# Editing a helical minibinder against a BadM/Rrf2 regulator

The target was a BadM/Rrf2 family transcriptional regulator from Methylophilus, possibly a single domain of it. All structures and binding effects described here were computed, and none was measured.

Target sequence: MQLTRFSDLGLRLLMYLAVNEREAPPVTVAEVAQQFNIARNHLVKVSATLTKYGYIQSIRGRTGGIVLARAPDQIRIGDVVRLLEGSEQLIDCDALHCVLNPACGLKAALHHSLMVFYETLNTYTLTDVLKGKSTGSIQQIQRNYIRLAG

Starting binder: GNKLAEKIEKVLDKAEDLMMKVVDKYEDDEDFDDFFDGFDLFADMNRDIKELIEEEGGKLSEEELIKRIEEFFEEFKRDLDELVEEVEKRKS

Backbone model:
Amino acid sequence: MQLTRFSDLGLRLLMYLAVNEREAPPVTVAEVAQQFNIARNHLVKVSATLTKYGYIQSIRGRTGGIVLARAPDQIRIGDVVRLLEGSEQLIDCDALHCVLNPACGLKAALHHSLMVFYETLNTYTLTDVLKGKSTGSIQQIQRNYIRLAG
Amino acid sequence: GNKLAEKIEKVLDKAEDLMMKVVDKYEDDEDFDDFFDGFDLFADMNRDIKELIEEEGGKLSEEELIKRIEEFFEEFKRDLDELVEEVEKRKS
């Protein structure tokens, strides 16, 4: 099982914002897209979703700045992944035309496992996943961006 | 109540769809950096709605709040259209 690219990008965006120490120039969607070598339309979509659900917010004006809207220790990884995956089922028996649909014990087992997966992820906050060398590595990328952009 | 929350969700979904149509149309365009203003327009509208609810939610009726939210959406649509027109002028 793999998380979608949408979820991966959303988590990376949140991590990037969480470790940012600079106030100016603000981090923009364009900066993050460039640093992760991502199609800008995909990152805009992720950013819009995270904005709608109160994980990030814009800085007013045409600067394009974004910041976290919640403290990193209040961002639960399972809630973010569940939001960005958009489905609570690993298998869509109706879409797959499963012949065992009405009595599908496999569907029930997979649903339970998915819920445990999200519950396990929810024992971690964004702060927790940033412990160790990840924070320093991202901050170095951000400093390099500013030096090269200047 | 629930009608207000549903209206907000619908407006944000419609605004996101409009924004994404523009972003997708111009993805390969070097003027695309101007279209990150399109995301900023969406994000600014979202913040305006949030501030309206926080500041006026206990003072205004649900119907008045919905009217104000629709006004934000109309402004967003106008501003997004103006951004697209500006980019198209640069291309001609």

The 92-residue starting design laid two helices against the target. On the first, Met19, Met20 and Val23 covered target Val44, while Asp13 and Glu16 formed salt bridges with target Lys52. On the second, Phe36 and Phe39 met target Val29 and Val44, Phe42 rested on target Ala48, Thr51 and Lys52, and Asp48 and Glu51 paired with target Arg60.

Each trial edited the best binder so far, called the template, and was compared with it.

## Trial 1

Changing glutamate 16 to phenylalanine, on the first helix, made the modelled interaction weaker. Glu16 had formed salt bridges with target Lys45 and Lys52, whereas the ring lay against target Ala48, Thr49 and Lys52. In this setting, the packing apparently did not repay the lost charge pairs.

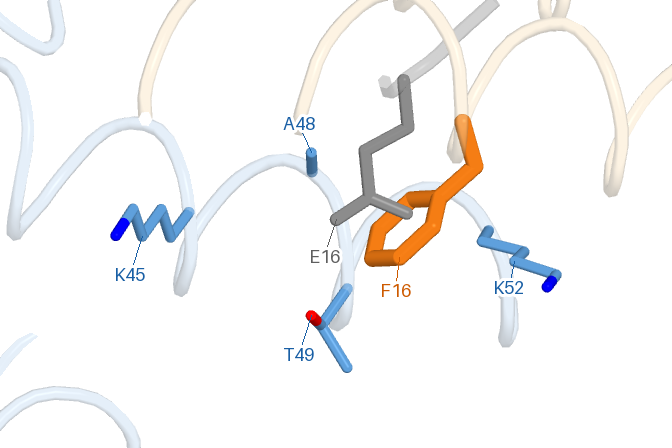
Glutamate 16 to phenylalanine beside target Lys45, Ala48, Thr49 and Lys52, with the old side chain gray, the new one orange and target residues blue. Only one of the repeated predictions is pictured each time, with dashes for its possible hydrogen bonds; a bond that most other predictions lack is treated as absent in the text.

## Trial 2

With alanine 43 to glycine and asparagine 46 to aspartate, both on the second helix, the modelled interaction weakened. Position 46 still touched target Thr51, but binder Asp44 lost its hydrogen bond to target Ser58. Glycine may have loosened the helix, though neither edit was tested alone.

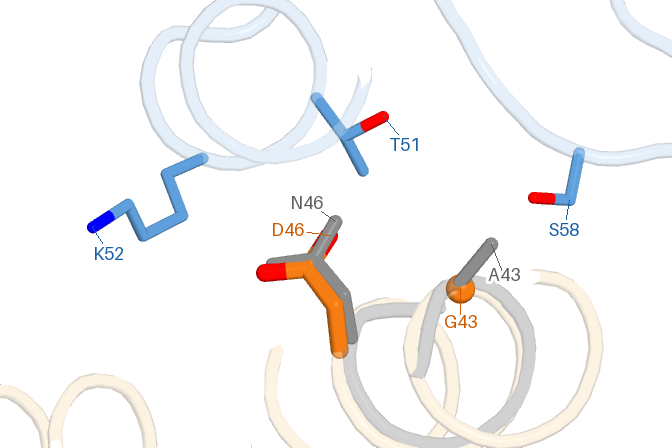
Alanine 43 to glycine and asparagine 46 to aspartate near target Thr51, Lys52 and Ser58.

## Trial 3

Phenylalanine 42 to serine left the modelled interaction far weaker, with no reliable placement for the binder. The second-helix ring had covered target Ala48, Thr51 and Lys52, a surface that a small polar side chain probably could not fill.

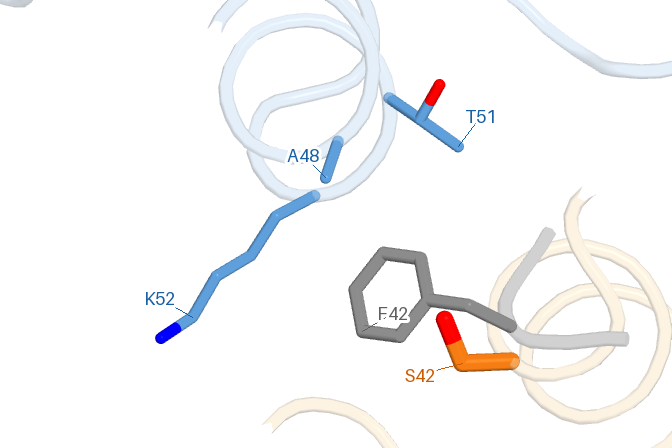
Phenylalanine 42 to serine beside target Ala48, Thr51 and Lys52.

## Trial 4

Glutamate 16 to lysine, combined with phenylalanine 39 to tyrosine, sharply weakened the modelled interaction. No dependable arrangement emerged, so the new contacts were unknown. Lys16 may have been repelled by target Lys45 and Lys52, the glutamate's former partners, but its effect could not be separated from the tyrosine's.

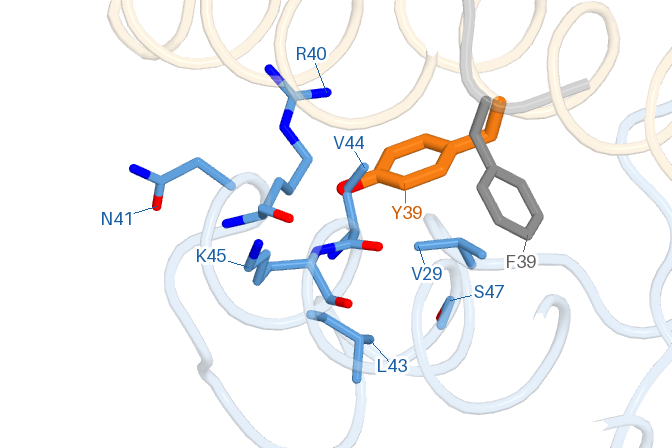
Phenylalanine 39 to tyrosine, overlaid on the earlier design's pose, near target Val29, Arg40, Val44 and Ser47.

## Trial 5

Pairing alanine 43 to asparagine with glutamate 51 to arginine made the modelled interaction much weaker and the binder's position uncertain. Ala43 had only grazed target Thr51 and Ser58. Glu51, further along the second helix, had paired with target Arg60, so charge repulsion was one plausible contributor.

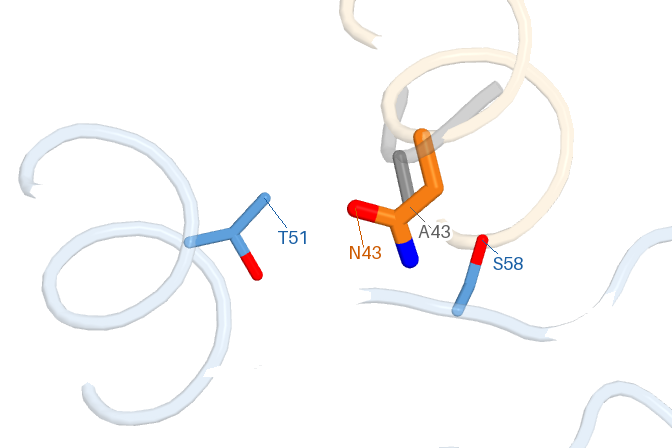
Alanine 43 to asparagine near target Thr51 and Ser58.

## Trial 6

The modelled interaction became far weaker with aspartate 13 to proline and arginine 47 to histidine. Pro13 gave up the salt bridge to target Lys52 and may have distorted the first helix. His47 still touched target Arg60 but lacked the arginine's hydrogen bond to the backbone of target Ser58. Either loss could have mattered.

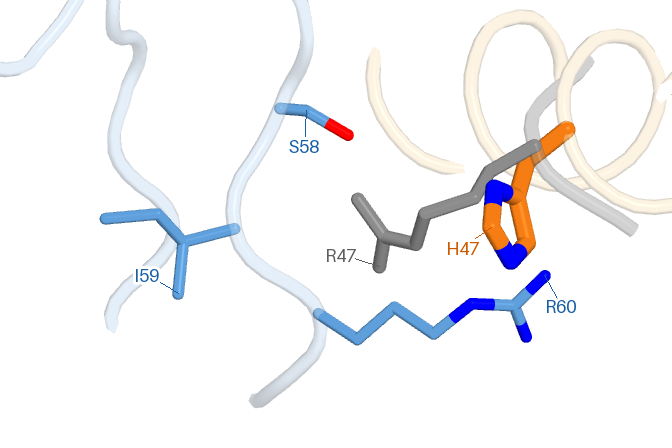
Arginine 47 to histidine beside target Ser58, Ile59 and Arg60.

## Trial 7

Methionine 19 to phenylalanine, on the first helix, strengthened the modelled interaction. Methionine had touched only target Val44, while the ring also reached target Ala48, probably covering that nonpolar helix face more fully. Nearby, binder Glu16 traded its salt bridge with target Lys45 for a hydrogen bond to target Thr49. This variant became the template.

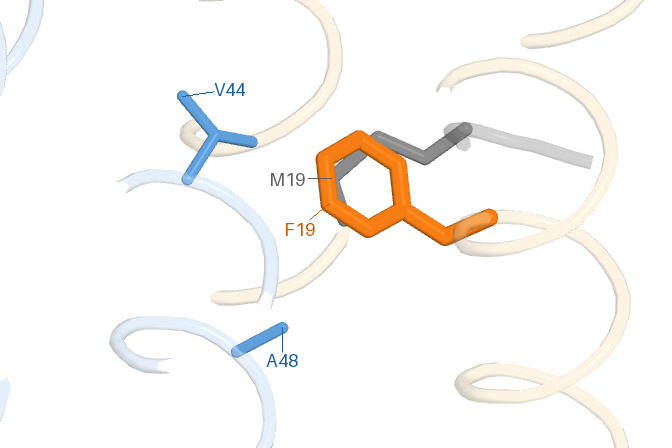
Methionine 19 to phenylalanine against target Val44 and Ala48.

## Trial 8

After the edit of alanine 43 to phenylalanine, the modelled interaction was much weaker. The ring pressed on target Thr51 and Ser58, but binder Phe39 lost target Ile66, binder Phe42 lost target Thr51, and binder Arg47 lost its hydrogen bond to target Ser58. The added bulk seemed to displace its neighbours.

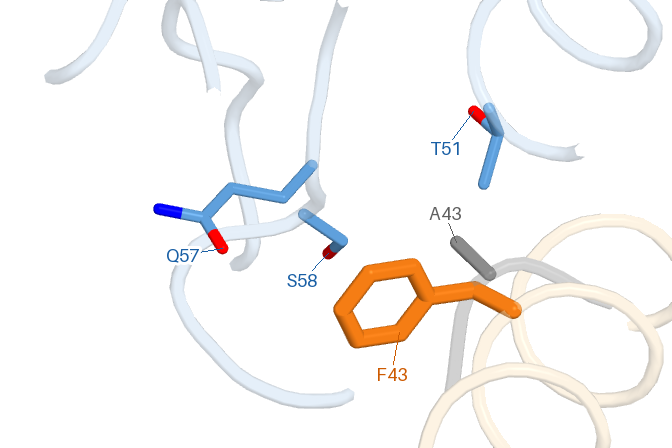
Alanine 43 to phenylalanine near target Thr51, Gln57 and Ser58.

## Trial 9

Glutamate 16 to phenylalanine with phenylalanine 35 to leucine gave a weaker modelled interaction. Phe16 exchanged polar bonds to target Thr49 and Lys52 for packing on those residues and target Ala48. Position 35, on the second helix, had no lasting target contact either way, and binder Asp40 lost its hydrogen bond to target Gly64. The cause remained unresolved.

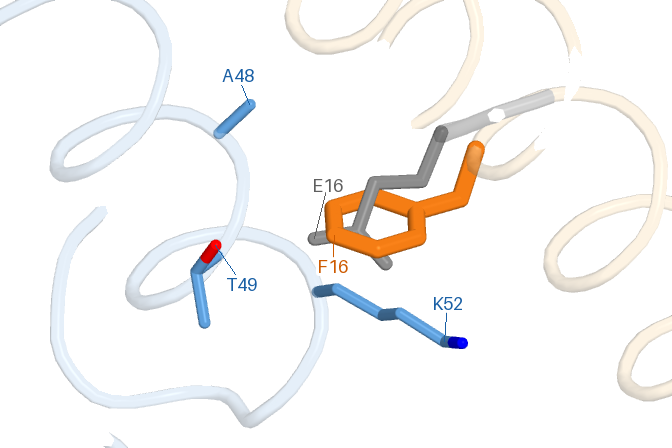
Glutamate 16 to phenylalanine beside target Ala48, Thr49 and Lys52.

## Trial 10

Aspartate 44 to leucine greatly weakened the modelled interaction, and the complex could not be placed with confidence. This second-helix aspartate only brushed target Ser58 in the template, too little to explain the drop. Its hydrogen bond to that serine in the starting design suggested a polar site unsuited to leucine.

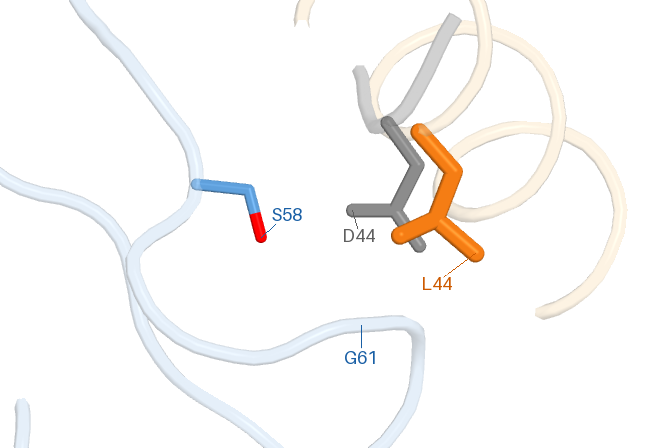
Aspartate 44 to leucine near target Ser58 and Gly61.

## Trial 11

Two first-helix edits, leucine 12 to serine and glutamate 16 to glutamine, made the modelled interaction far weaker. Ser12 kept little of the leucine's contact with target Lys52. Gln16 hydrogen-bonded to target Thr49 and Lys52 but could form no salt bridge. Losing both packing and charge pairing around that lysine may have been costly.

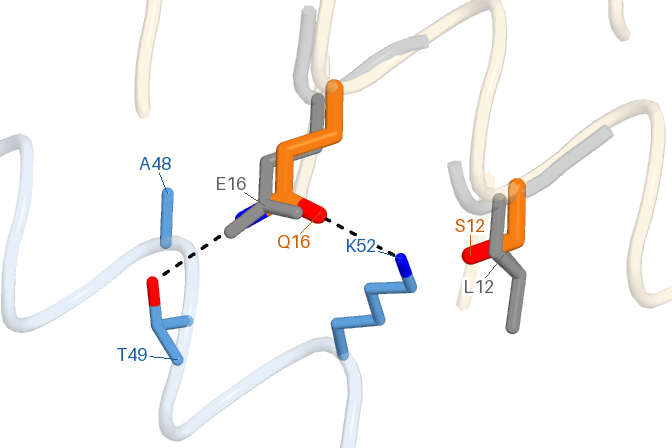
Leucine 12 to serine and glutamate 16 to glutamine near target Ala48, Thr49 and Lys52.

## Trial 12

With glutamate 16 to phenylalanine and phenylalanine 36 to valine, the modelled interaction got stronger. Phe16 again replaced polar bonds with packing on target Ala48, Thr49 and Lys52. On the second helix, Val36 only skimmed target Val29, Arg40 and Val44, where the ring had packed. Since Phe16 had featured in weaker designs, the smaller Val36 perhaps let the helices settle differently, but it was never tested alone. Both edits entered the template.

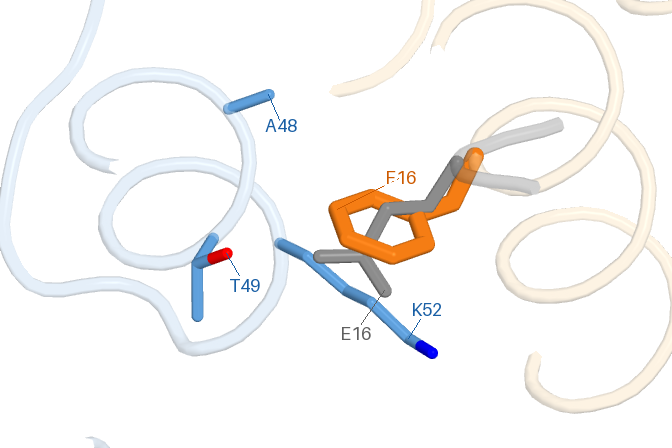
Glutamate 16 to phenylalanine against target Ala48, Thr49 and Lys52.

## Trial 13

Phenylalanine 42 to tyrosine plus alanine 43 to asparagine weakened the modelled interaction considerably. Tyr42 lost the ring's packing on target Ala48 and Thr51. Asn43 met target Ser58, while binder Asp44 lost its hydrogen bond there. Both larger, more polar side chains may have crowded this stretch.

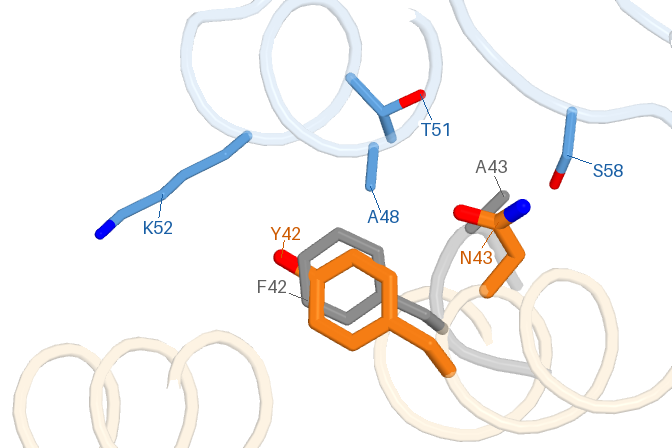
Phenylalanine 42 to tyrosine and alanine 43 to asparagine near target Ala48, Thr51, Lys52 and Ser58.

## Trial 14

Phenylalanine 16 to lysine produced a far weaker modelled interaction. Contact with target Ala48 and Thr49 disappeared, leaving only target Lys52. Lost packing and neighbouring positive charges probably outweighed a new salt bridge from binder Glu9 to that lysine.

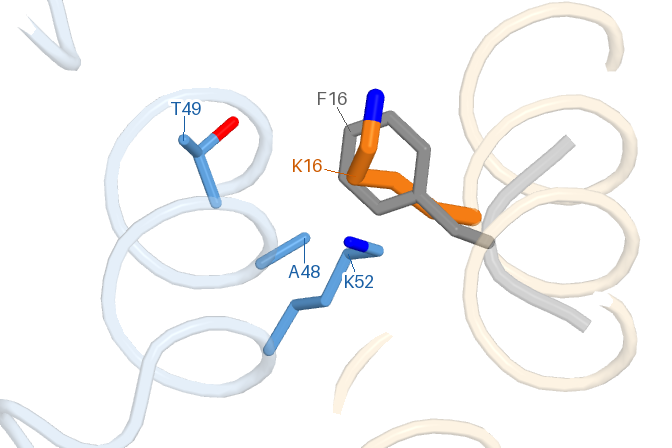
Phenylalanine 16 to lysine beside target Ala48, Thr49 and Lys52.

## Trial 15

The modelled interaction weakened with aspartate 40 to tryptophan, on the second helix. Asp40 had lightly touched target loop residues Thr63 and Gly64. The indole lay on that glycine, but binder Arg47 lost its hydrogen bond to target Ser58, suggesting that the bulk disturbed nearby polar contacts.

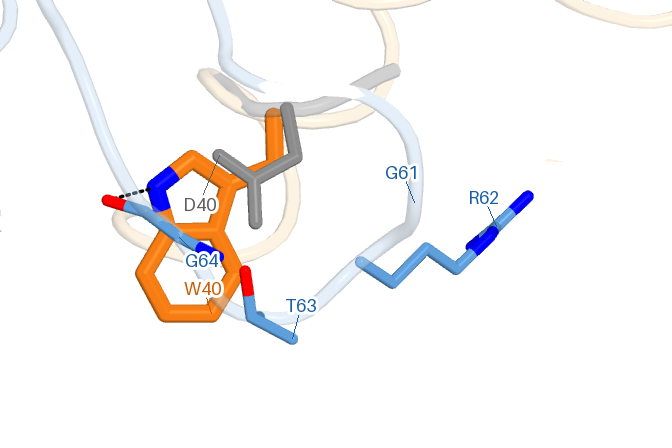
Aspartate 40 to tryptophan beside target Gly61, Arg62, Thr63 and Gly64.

## Trial 16

Combining phenylalanine 19 to valine with phenylalanine 39 to tyrosine made the modelled interaction much weaker. Val19 no longer reached target Val44 or Ala48. Tyr39 kept the old ring's contacts, added target Val44 and hydrogen-bonded to target Thr51. The lost packing at position 19 was the likelier cause, though it was not isolated.

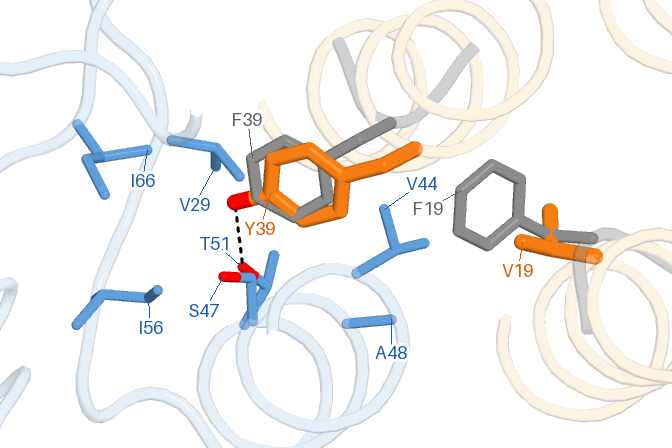
Phenylalanine 19 to valine and phenylalanine 39 to tyrosine near target Val29, Val44, Ala48, Thr51 and Ile66.

## Trial 17

Phenylalanine 32 to methionine, together with phenylalanine 39 to tyrosine, yielded a stronger modelled interaction. In the binder's loop, Met32 largely gave up the ring's packing on target Arg40 and Asn41, while binder Glu30 and Asp31 gained hydrogen bonds to the backbone of target Asn41 and Arg40, respectively. Tyr39 again added target Val44 and a hydrogen bond to target Thr51, this time with binder Phe19 present. Either change may have helped, and both were carried forward.

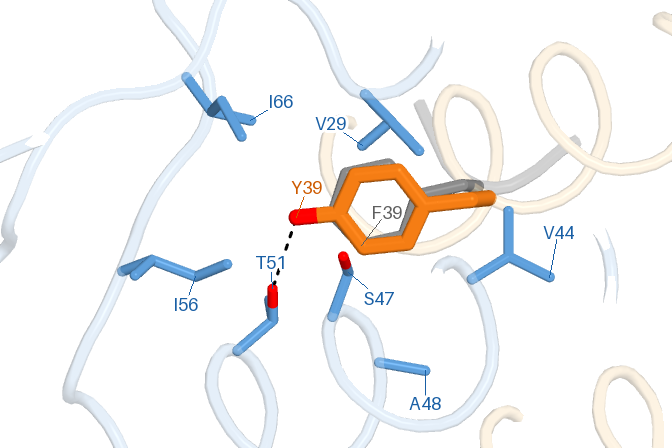
Phenylalanine 39 to tyrosine among target Val29, Val44, Ser47, Ala48, Thr51 and Ile66.

## Trial 18

Under phenylalanine 16 to leucine and aspartate 40 to tryptophan, the modelled interaction got weaker. Leu16 touched the same target residues as the ring. Trp40 reached target Ser58, Gly65 and Ile66, but binder Asp44 and Lys50 lost hydrogen bonds to target Ser58 and Gln57, respectively. This resembled the tryptophan's earlier effect alone, although leucine may have contributed.

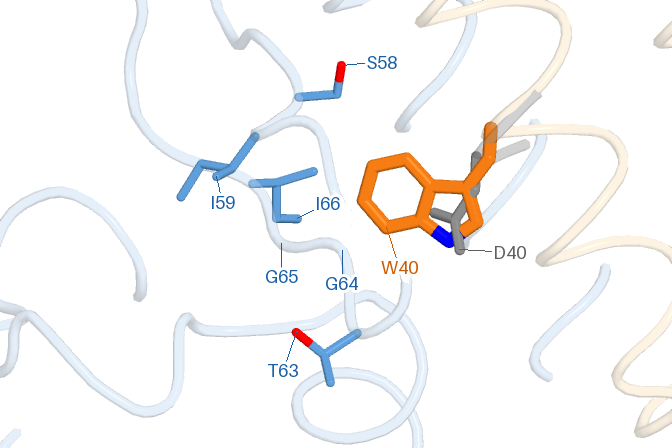
Aspartate 40 to tryptophan near target Ser58, Gly64, Gly65 and Ile66.

## The final design and what the target wants

The best design came from trial 17 and carried Phe16, Phe19, Met32, Val36 and Tyr39. Its modelled interaction was far stronger than the starting design's, with a confidently predicted interface.

Final binder: GNKLAEKIEKVLDKAFDLFMKVVDKYEDDEDMDDFVDGYDLFADMNRDIKELIEEEGGKLSEEELIKRIEEFFEEFKRDLDELVEEVEKRKS

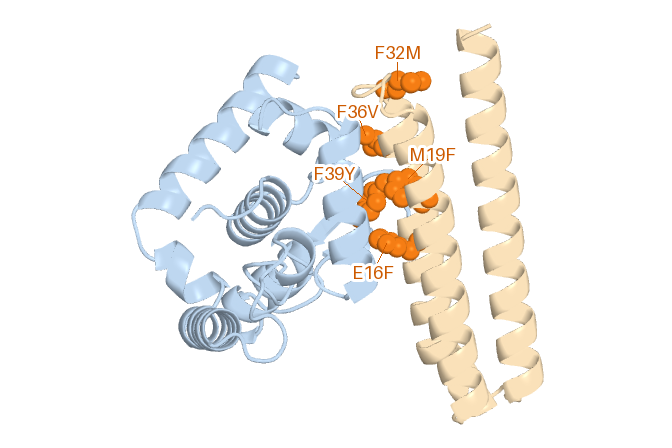
The final complex, with the target pale blue, the binder pale orange and side chains that differ from the start as orange spheres.

The predictions favored aromatic cover for the target helix running from Val44 to Lys52. Binder Phe19, on target Val44 and Ala48, had the clearest support, along with binder Phe42, on target Ala48 and Thr51. Binder Phe16 and Tyr39 extended that cover, but appeared in improvements only alongside Val36 and Met32, respectively.

Around this core, the favored design kept polar partners. Binder Asp13, Asp24, Asp33 and Glu51 paired with target Lys52, Lys45, Arg40 and Arg60, respectively, and binder Asp44 and Arg47 hydrogen-bonded to target Ser58.

In the binder, the predictions favored keeping alanine at 43 and aspartate at 40 and 44 over bulky hydrophobic replacements. They argued against lysine at 16 and serine at 42 and, less directly because these came in pairs, against valine at 19, arginine at 51 and proline at 13.